# Mutating a minibinder against adenine phosphoribosyltransferase

Target, adenine phosphoribosyltransferase: MTIGTFVNRYQDKGITKVAGIEARGFLTGAPLAFQLGVGFIPIRKKGKLPSETVSEEYDLEYGKDVIEIHKDAVQSGDRILLMDDLIATGGTMIAAVKLLKKLGAQIYEAGVIIDLPDLGGSKKLQEELKVPVFAICEFEGH

Starting minibinder: SKEEEKEKLIEFLDEFEKAYLEVISEEEYEKDVEAASKGKLKPDSLFMIMSAILDAGLKNLDAKKAIEIYREAREKGLTLEEALELVKKKMQ

A model of the two together, with the target as the first chain:
Amino acid sequence: MTIGTFVNRYQDKGITKVAGIEARGFLTGAPLAFQLGVGFIPIRKKGKLPSETVSEEYDLEYGKDVIEIHKDAVQSGDRILLMDDLIATGGTMIAAVKLLKKLGAQIYEAGVIIDLPDLGGSKKLQEELKVPVFAICEFEGH
Amino acid sequence: SKEEEKEKLIEFLDEFEKAYLEVISEEEYEKDVEAASKGKLKPDSLFMIMSAILDAGLKNLDAKKAIEIYREAREKGLTLEEALELVKKKMQ
């Protein structure tokens, strides 16, 4: 029970919006926002959003990529749940956290289906960015 | 084993994304993203269908077939709950 697990965890935590990282974070984040009865913030690849955006660049194995959100996606007092399907090295998730913080967001937690903690991404979020990580499944190795 | 569980789960997420992208047009995808951001996501959207399929807990999921069964049932007038139960029954 993937989405149901997140609903049970977050329904009474005062979440005001769910942010999801394109594309797999949309597949969990948008239905979760719907079931929680809160707004959804799409975090998209460069050039996909039609209006004023804030962006963050991050490294890939070959080159770089950029993610964006609308400048007005976050209001004062918002309590944000950040969603993706998997966290490994954490590059995209770290960039998403930085974007949300640029807008003054309070990030309650990052939720994923799979954490590969030995790859360091979830540790970086928790220790460096002070964002707790919840994973339905954790797997060692890789 | 845990390694086998990991591989199956990652493979499932990869296959579900592929099946989703094969079924949804770019225009439909963009409409769903915009609707979600405005709090207007429809229960029949593919995002909501994926949620229902994942919560059904189907092992070795053929996501494309599951989506097709669900959409066909909805077109025939079955409720969301009835369509999901049909998917579960046919995909067992």

Every structure and binding effect described here was predicted by computation, and none was measured.

Mutant 1. The starting design received p.Leu41Ser and p.Pro43Phe, both in a binder loop. Leu41 had rested on target Ala30, and Pro43 on target Phe34. In predicted affinity, the mutant came out behind the starting design, which remained the working design. Ser41 only grazed Ala30, while Phe43 lay against target Phe26, Leu27 and Ala30 instead of Phe34. Binder Phe47 lost its contacts with Phe26 and Ala30, so the new ring may simply have displaced a neighbour, while the small, polar serine left a greasy surface poorly covered.

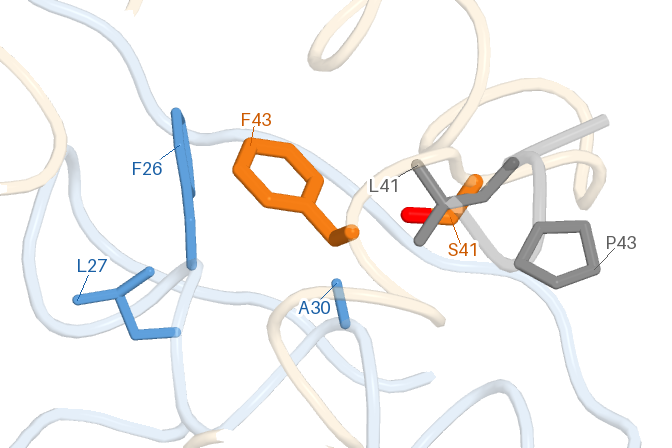
The p.Pro43Phe and p.Leu41Ser sites near target Phe26, Leu27 and Ala30, with the old binder laid onto the new pose and old side chains in gray, new ones in orange and target residues in blue. Each close-up shows one of several predicted models, with close polar atoms joined by dashes; the text counts only contacts that most of the models share.

Mutant 2. This mutant combined p.Ile10Met in helix 1 with p.Asp55Glu in helix 3. Ile10 had touched target Leu86, and Asp55 had sat against target Met1 and Ile3, hydrogen-bonding to the backbone of Thr2 and Ile3. With both in place, the target was predicted to be engaged better, and this became the working design. Met10 reached target Leu116 as well as Leu86. Glu55 added hydrogen bonds to the Met1 backbone and to Thr2, and binder Ser51 gained one to the backbone of target Leu27. The longer side chains may have fitted better, though their contributions could not be separated.

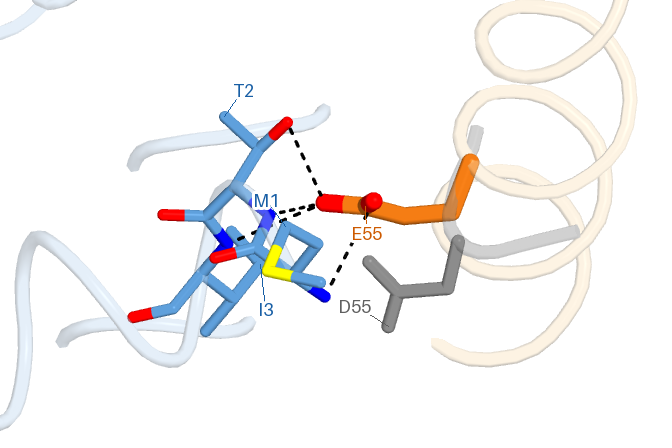
The p.Asp55Glu site beside target Met1, Thr2 and Ile3, with the old binder laid onto the new pose.

Mutant 3. The mutations were p.Leu13Val in helix 1 and p.Leu54Ile in helix 3. Leu13 had packed against target Asp85 and Ile114, whereas Leu54 only brushed target Leu27. The modelled interface bound far worse, and both were discarded. Val13 touched target Arg24 and Asp85 but no longer Ile114, and Ile54 made no lasting contact. Both replacements branch close to the backbone, which can shorten their reach and is less favorable in a helix, so either packing or helix stability may have suffered.

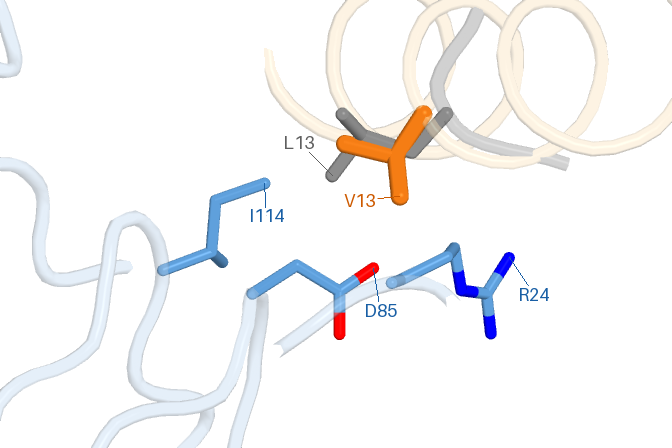
The p.Leu13Val site with target Arg24, Asp85 and Ile114.

Mutant 4. Here p.Ser37Asn in helix 2 accompanied p.Glu55Gly. Ser37 had lain against target Pro42, and Glu55 had held the first residues of the target chain. In the computed complex, the mutant bound less favorably than the working design and was dropped. Asn37 kept Pro42 and added a hydrogen bond to the backbone of target Phe40, but Gly55 managed only a backbone-to-backbone bond with target Met1. Losing the glutamate's packing and hydrogen bonds probably outweighed anything the asparagine offered.

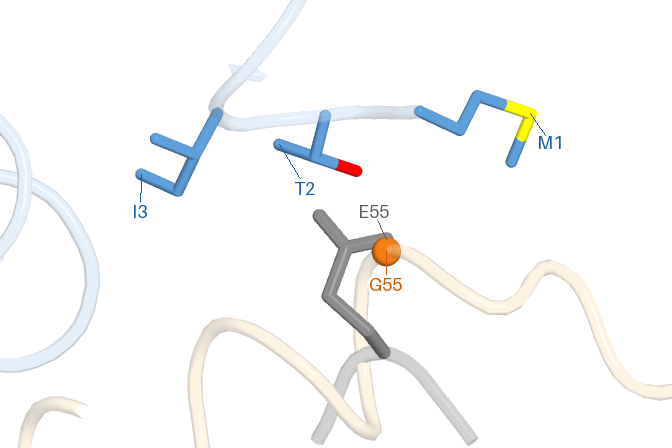
The p.Glu55Gly site with target Met1, Thr2 and Ile3.

Mutant 5. The pair tested was p.Phe16Leu in helix 1 and p.Ser51Gly in helix 3. Phe16 had contacted target Leu27, while Ser51 had bonded to that residue's backbone and leaned on target Pro31. Together they appeared inconsequential for predicted binding, and the working design stayed unchanged. Leu16 still covered Leu27, Gly51 made only glancing contacts, and binder Leu54 picked up target Ile113. Perhaps neither the ring nor the serine's hydrogen bond was essential, or perhaps gains and losses cancelled.

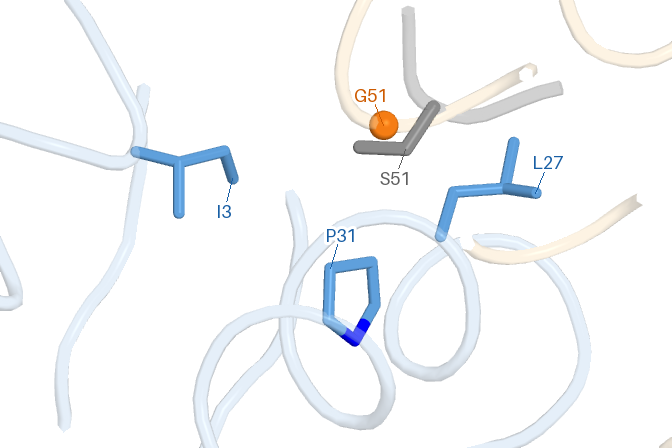
The p.Ser51Gly site with target Ile3, Leu27 and Pro31.

Mutant 6. This mutant carried p.Asp14Leu, p.Glu30Asp and p.Ser37Asn. Asp14 in helix 1 and Glu30 in helix 2 had formed salt bridges with target Arg24 and Arg44, respectively, and Ser37 had touched target Pro42. Versus the working design, it was predicted to bind far worse and was set aside. Asp30 preserved its salt bridge and Asn37 again bonded to the target Phe40 backbone, but Leu14 hardly met Arg24. Removing that arginine's acidic partner was a plausible cause, although Asn37 had now featured in two setbacks and could not be cleared.

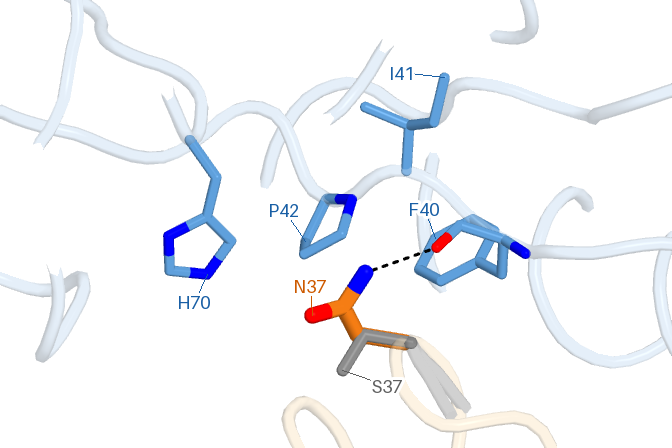
The p.Ser37Asn site with target Phe40, Ile41, Pro42 and His70.

Mutant 7. The mutations were p.Glu5Arg and p.Glu17Asp in helix 1, and p.Tyr29Pro in helix 2. Glu5 had skimmed target Phe139, and Glu17 had packed and formed a salt bridge with target Arg24. Tyr29 had lain on target Glu22 and Phe26, hydrogen-bonding to the former. The mutant's predicted affinity came out far behind that of the working design, and it was abandoned. No reliable pose emerged, so its contacts could not be read. On general grounds, proline could have distorted helix 2, and the shorter aspartate might have fallen short of Arg24.

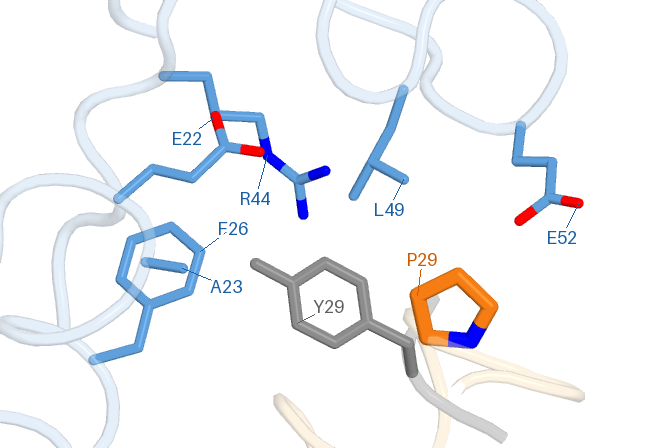
The p.Tyr29Pro site with target Glu22, Ala23, Phe26, Arg44, Leu49 and Glu52.

Mutant 8. Helix 1 received p.Lys6Phe and p.Leu13Tyr. Lys6 had lain along target Leu116 and Phe139, and Leu13 against target Asp85 and Ile114. With these rings in place, the target was predicted to be engaged worse, and neither was kept. Phe6 retained only Leu116, Tyr13 packed only on target Arg24, and binder Asp14 lost its salt bridge to that arginine. Taken with mutant 3, this suggested that position 13 suited leucine's size and shape, though neither substitution was tested alone.

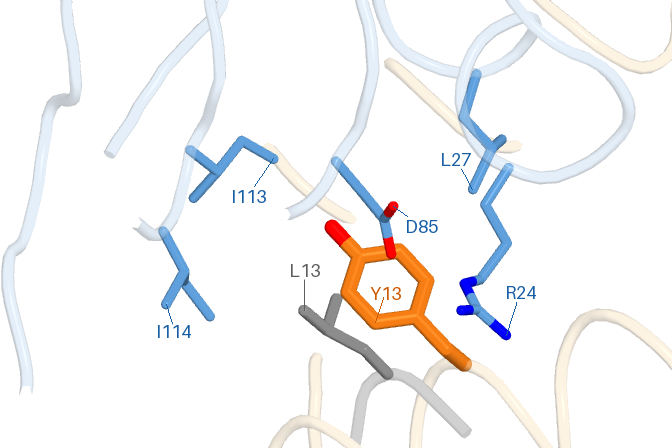
The p.Leu13Tyr site with target Arg24, Leu27, Asp85, Ile113 and Ile114.

Mutant 9. This mutant joined p.Val33Ile in helix 2 to p.Met48Trp in helix 3. Val33 had nestled among target Phe26, Pro42 and Arg44, while Met48 had spanned target Pro31 and Phe34. The computed interface bound worse, leaving the working design as it was. Ile33 kept the valine's partners, but Trp48 lost Pro31, and binder Pro43 came off Phe34. A broad, rigid ring may have fitted this target helix less well than flexible methionine.

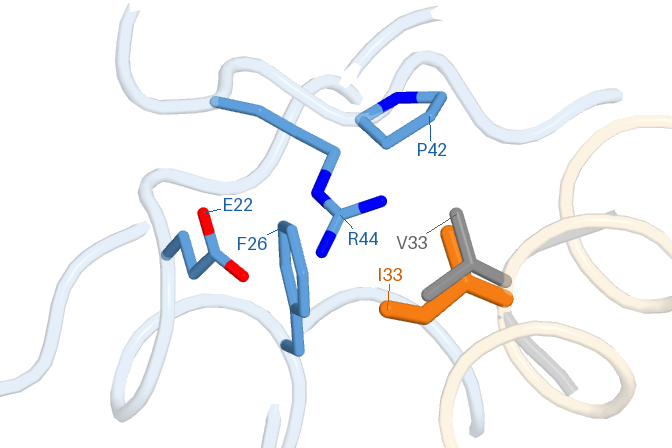
The p.Val33Ile site with target Glu22, Phe26, Pro42 and Arg44.

Mutant 10. The same positions received p.Val33Trp and p.Met48Val, again replacing the valine among target Phe26, Pro42 and Arg44 and the methionine across target Pro31 and Phe34. In the modelled complex, this mutant bound far less favorably and was not retained. Trp33 kept Pro42 and met target His70, but gave up Phe26 and Arg44. Val48, like the tryptophan before it, missed Pro31. Tryptophan was probably too large for the site at 33, and valine too short at 48.

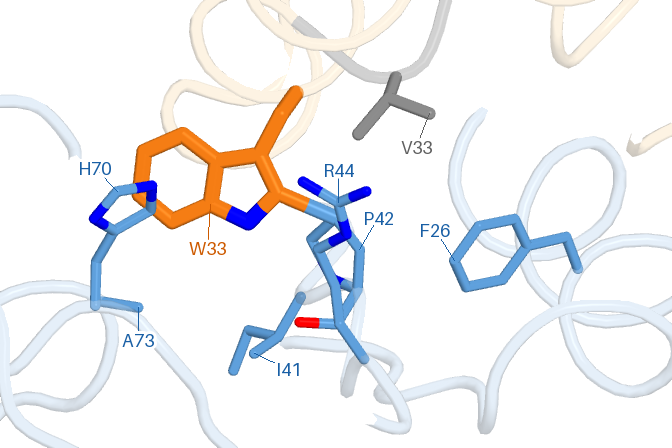
The p.Val33Trp site with target Phe26, Ile41, Pro42, Arg44, His70 and Ala73.

Mutant 11. The changes were p.Leu21Pro in helix 1 and p.Ala36Glu in helix 2. Leu21 had made no consistent contact with the target, and Ala36 had faced target Phe40. The pair appeared severely detrimental to predicted binding and was rejected. The complex could not be placed with confidence, which left only chemical inference. Proline lacks the backbone hydrogen that a helix needs and could have damaged the fold, while glutamate would have brought a charge to an aromatic surface.

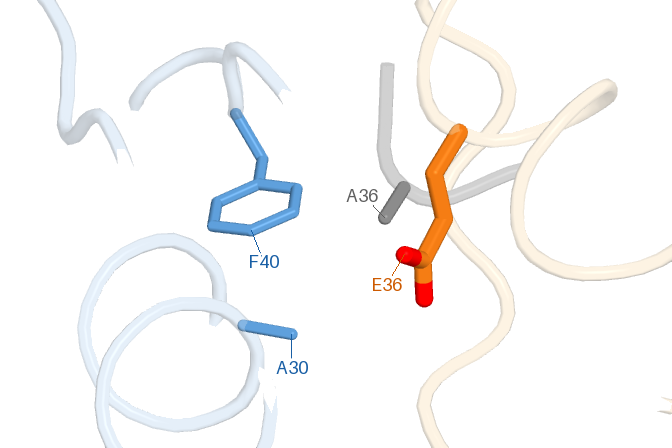
The p.Ala36Glu site with target Ala30 and Phe40.

Mutant 12. This mutant combined the reversion p.Met10Ile with p.Tyr20Trp in helix 1 and p.Pro43Met in the loop. Met10 had touched target Leu86 and Leu116, Tyr20 target Leu27, and Pro43 target Phe34. Versus the working design, it was predicted to bind better, and all three mutations were carried forward. Ile10 packed on Leu116, Trp20 covered target Ala23 as well as Leu27, and Met43 stayed on Phe34, unlike the phenylalanine of mutant 1. Better hydrophobic coverage may have helped, and methionine at 10 was evidently not required for a good prediction.

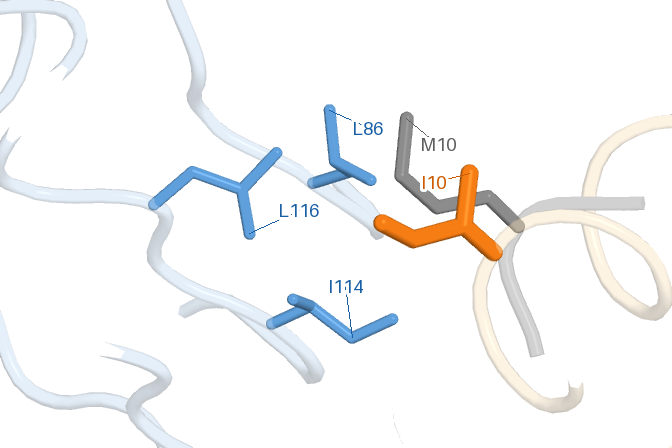
The p.Met10Ile site with target Leu86, Ile114 and Leu116.

Mutant 13. The mutations were p.Trp20Met and, in helix 3, p.Phe47Met. Trp20 had covered target Ala23 and Leu27, while Phe47 by then touched only target Phe26. In predicted affinity the mutant came out ahead, and it became the working design. Met20 kept only Leu27, whereas Met47 reached both Phe26 and target Ala30. Flexible chains may have settled against this helix more easily than rings, but the contacts showed losses as well as gains and did not fully explain the result.

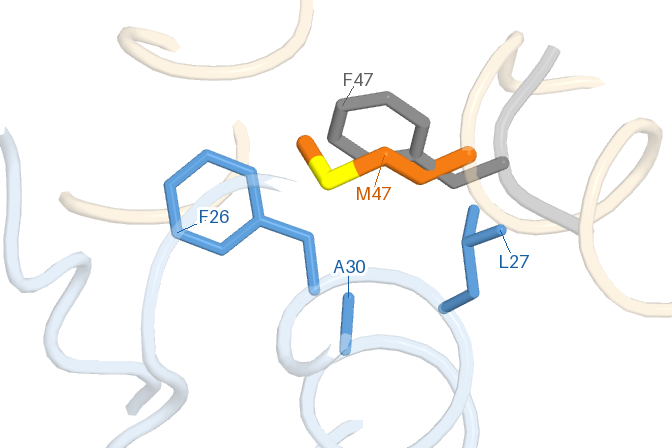
The p.Phe47Met site with target Phe26, Leu27 and Ala30.

Mutant 14. This mutant carried p.Ile10Val, p.Glu30Met and p.Ser37Val. Ile10 had contacted target Leu86 and Leu116, Glu30 had paired with target Arg44, and Ser37 had rested on target Pro42. With these in place, the model engaged the target worse, so none was adopted. Val10 lost Leu116, Val37 kept Pro42, and Met30 could only pack on Arg44. Binder Glu26 took over the salt bridge but came close to target Glu22, which also lost its hydrogen bond with binder Tyr29. The substitute ion pair probably came at the price of repulsion between the glutamates.

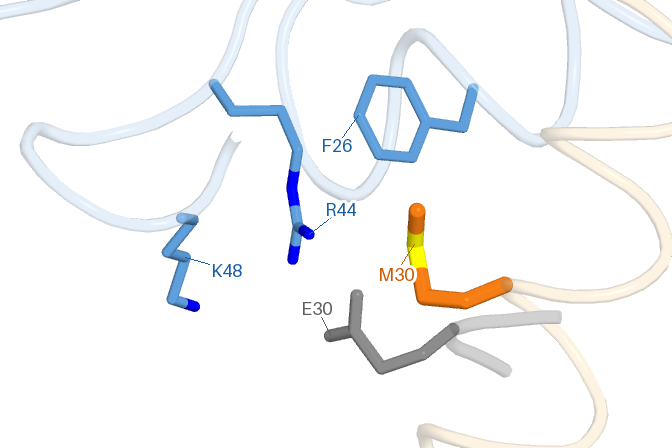
The p.Glu30Met site with target Phe26, Arg44 and Lys48.

Mutant 15. The substitutions were p.Val33Tyr, p.Met43Gln and p.Glu55Gln. Val33 had sat among target Phe26, Pro42 and Arg44, Met43 on target Phe34, and Glu55 against the start of the target chain. The predicted interface bound far worse, and the working design stood. Tyr33 retained the valine's partners, but Gln43 scarcely reached Phe34. Gln55 still touched target Thr2 and Ile3, yet hydrogen-bonded only to the Ile3 backbone. An amide likely replaced both the greasy methionine and the carboxylate poorly, and the bulky tyrosine may have added strain.

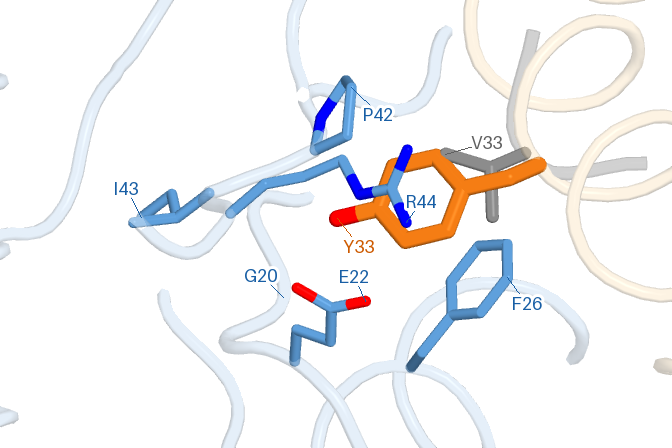
The p.Val33Tyr site with target Gly20, Glu22, Phe26, Pro42, Ile43 and Arg44.

Mutant 16. This mutant brought together p.Ala36Met, p.Leu41Met and p.Leu54Phe. Ala36 had touched target Phe40, Leu41 had lain on target Ala30 and Phe34, and Leu54 had made only marginal contact with target Leu27. In the computed complex it bound more favorably, and it became the working design. Met36 bridged target Phe26 and Phe40, Met41 kept the leucine's partners, and Phe54 packed on Leu27 and target Ile113, although binder Met20 left Leu27. The larger side chains at 36 and 54 plausibly filled unused hydrophobic space, but no mutation was isolated.

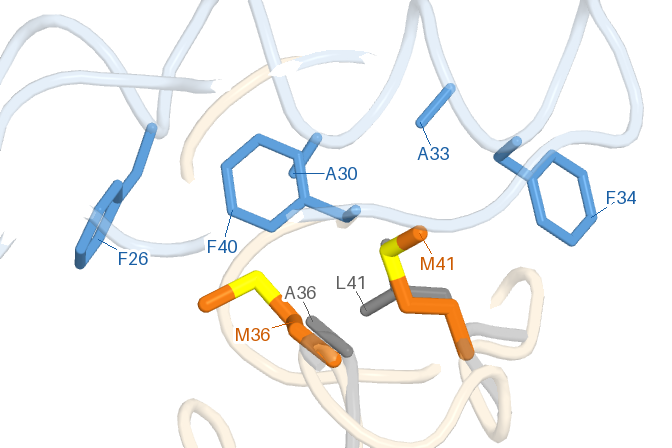
The p.Leu41Met and p.Ala36Met sites with target Phe26, Ala30, Ala33, Phe34 and Phe40.

Mutant 17. The mutations were p.Glu5Asn, p.Phe54Tyr and p.Glu55Asn. Glu5 had only grazed target Phe139, Phe54 had packed on target Leu27 and Ile113, and Glu55 had lain on target Met1 and Thr2, hydrogen-bonding to the latter. The set appeared strongly detrimental to predicted binding and was discarded. Asn5 had no stable contact, Tyr54 kept the phenylalanine's partners, and Asn55 made only faint contact with the target's first residues. As in mutants 4 and 15, losing the carboxylate at 55 was a likely cause, though the tyrosine's hydroxyl may also have been unwelcome among hydrophobic residues.

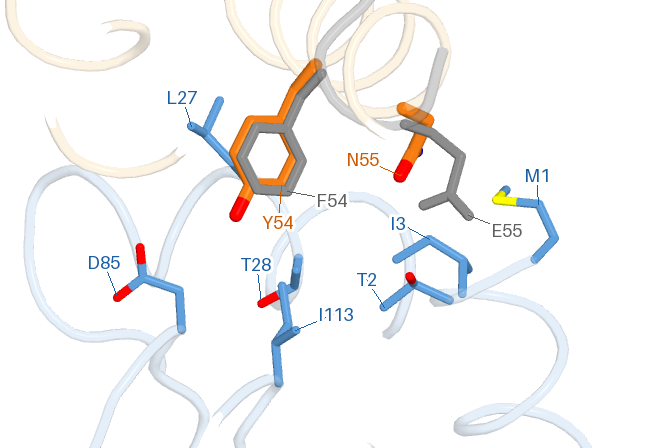
The p.Glu55Asn and p.Phe54Tyr sites with target Met1, Thr2, Ile3, Leu27, Thr28, Asp85 and Ile113.

The best design overall was mutant 16, which had a confidently modelled interface and was predicted to bind far better than the starting design. It differed from the start by p.Tyr20Met, p.Ala36Met, p.Leu41Met, p.Pro43Met, p.Phe47Met, p.Leu54Phe and p.Asp55Glu.

Final minibinder: SKEEEKEKLIEFLDEFEKAMLEVISEEEYEKDVEAMSKGKMKMDSLMMIMSAIFEAGLKNLDAKKAIEIYREAREKGLTLEEALELVKKKMQ

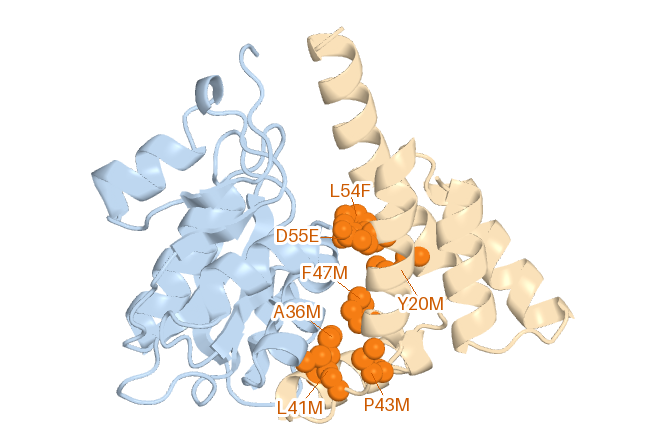
The whole final complex, with the target in pale blue, the binder in pale orange and side chains that differ from the start as orange spheres.

Because mutations always came in groups, the preferences at single positions remained inferences. The predictions favored close hydrophobic coverage of target Phe26, Leu27, Ala30, Pro31, Phe34 and Phe40, supplied largely by flexible methionines at binder positions 36, 41, 43, 47 and 48. They also favored binder Phe54 across target Leu27 and Ile113, a compact Val33 among target Phe26, Pro42 and Arg44, and Ile10 and Leu13 near target Leu86.

Around that core, the predictions favored acidic side chains: binder Asp14 and Glu17 for target Arg24, Glu30 for target Arg44, and Glu55 for the start of the target chain. They disfavored designs with neutral residues at 14, 30 or 55, polar ones at 36, 41 or 43, larger ones at 33, valine or an aromatic ring at 13 or 48, or proline in the binder's helices.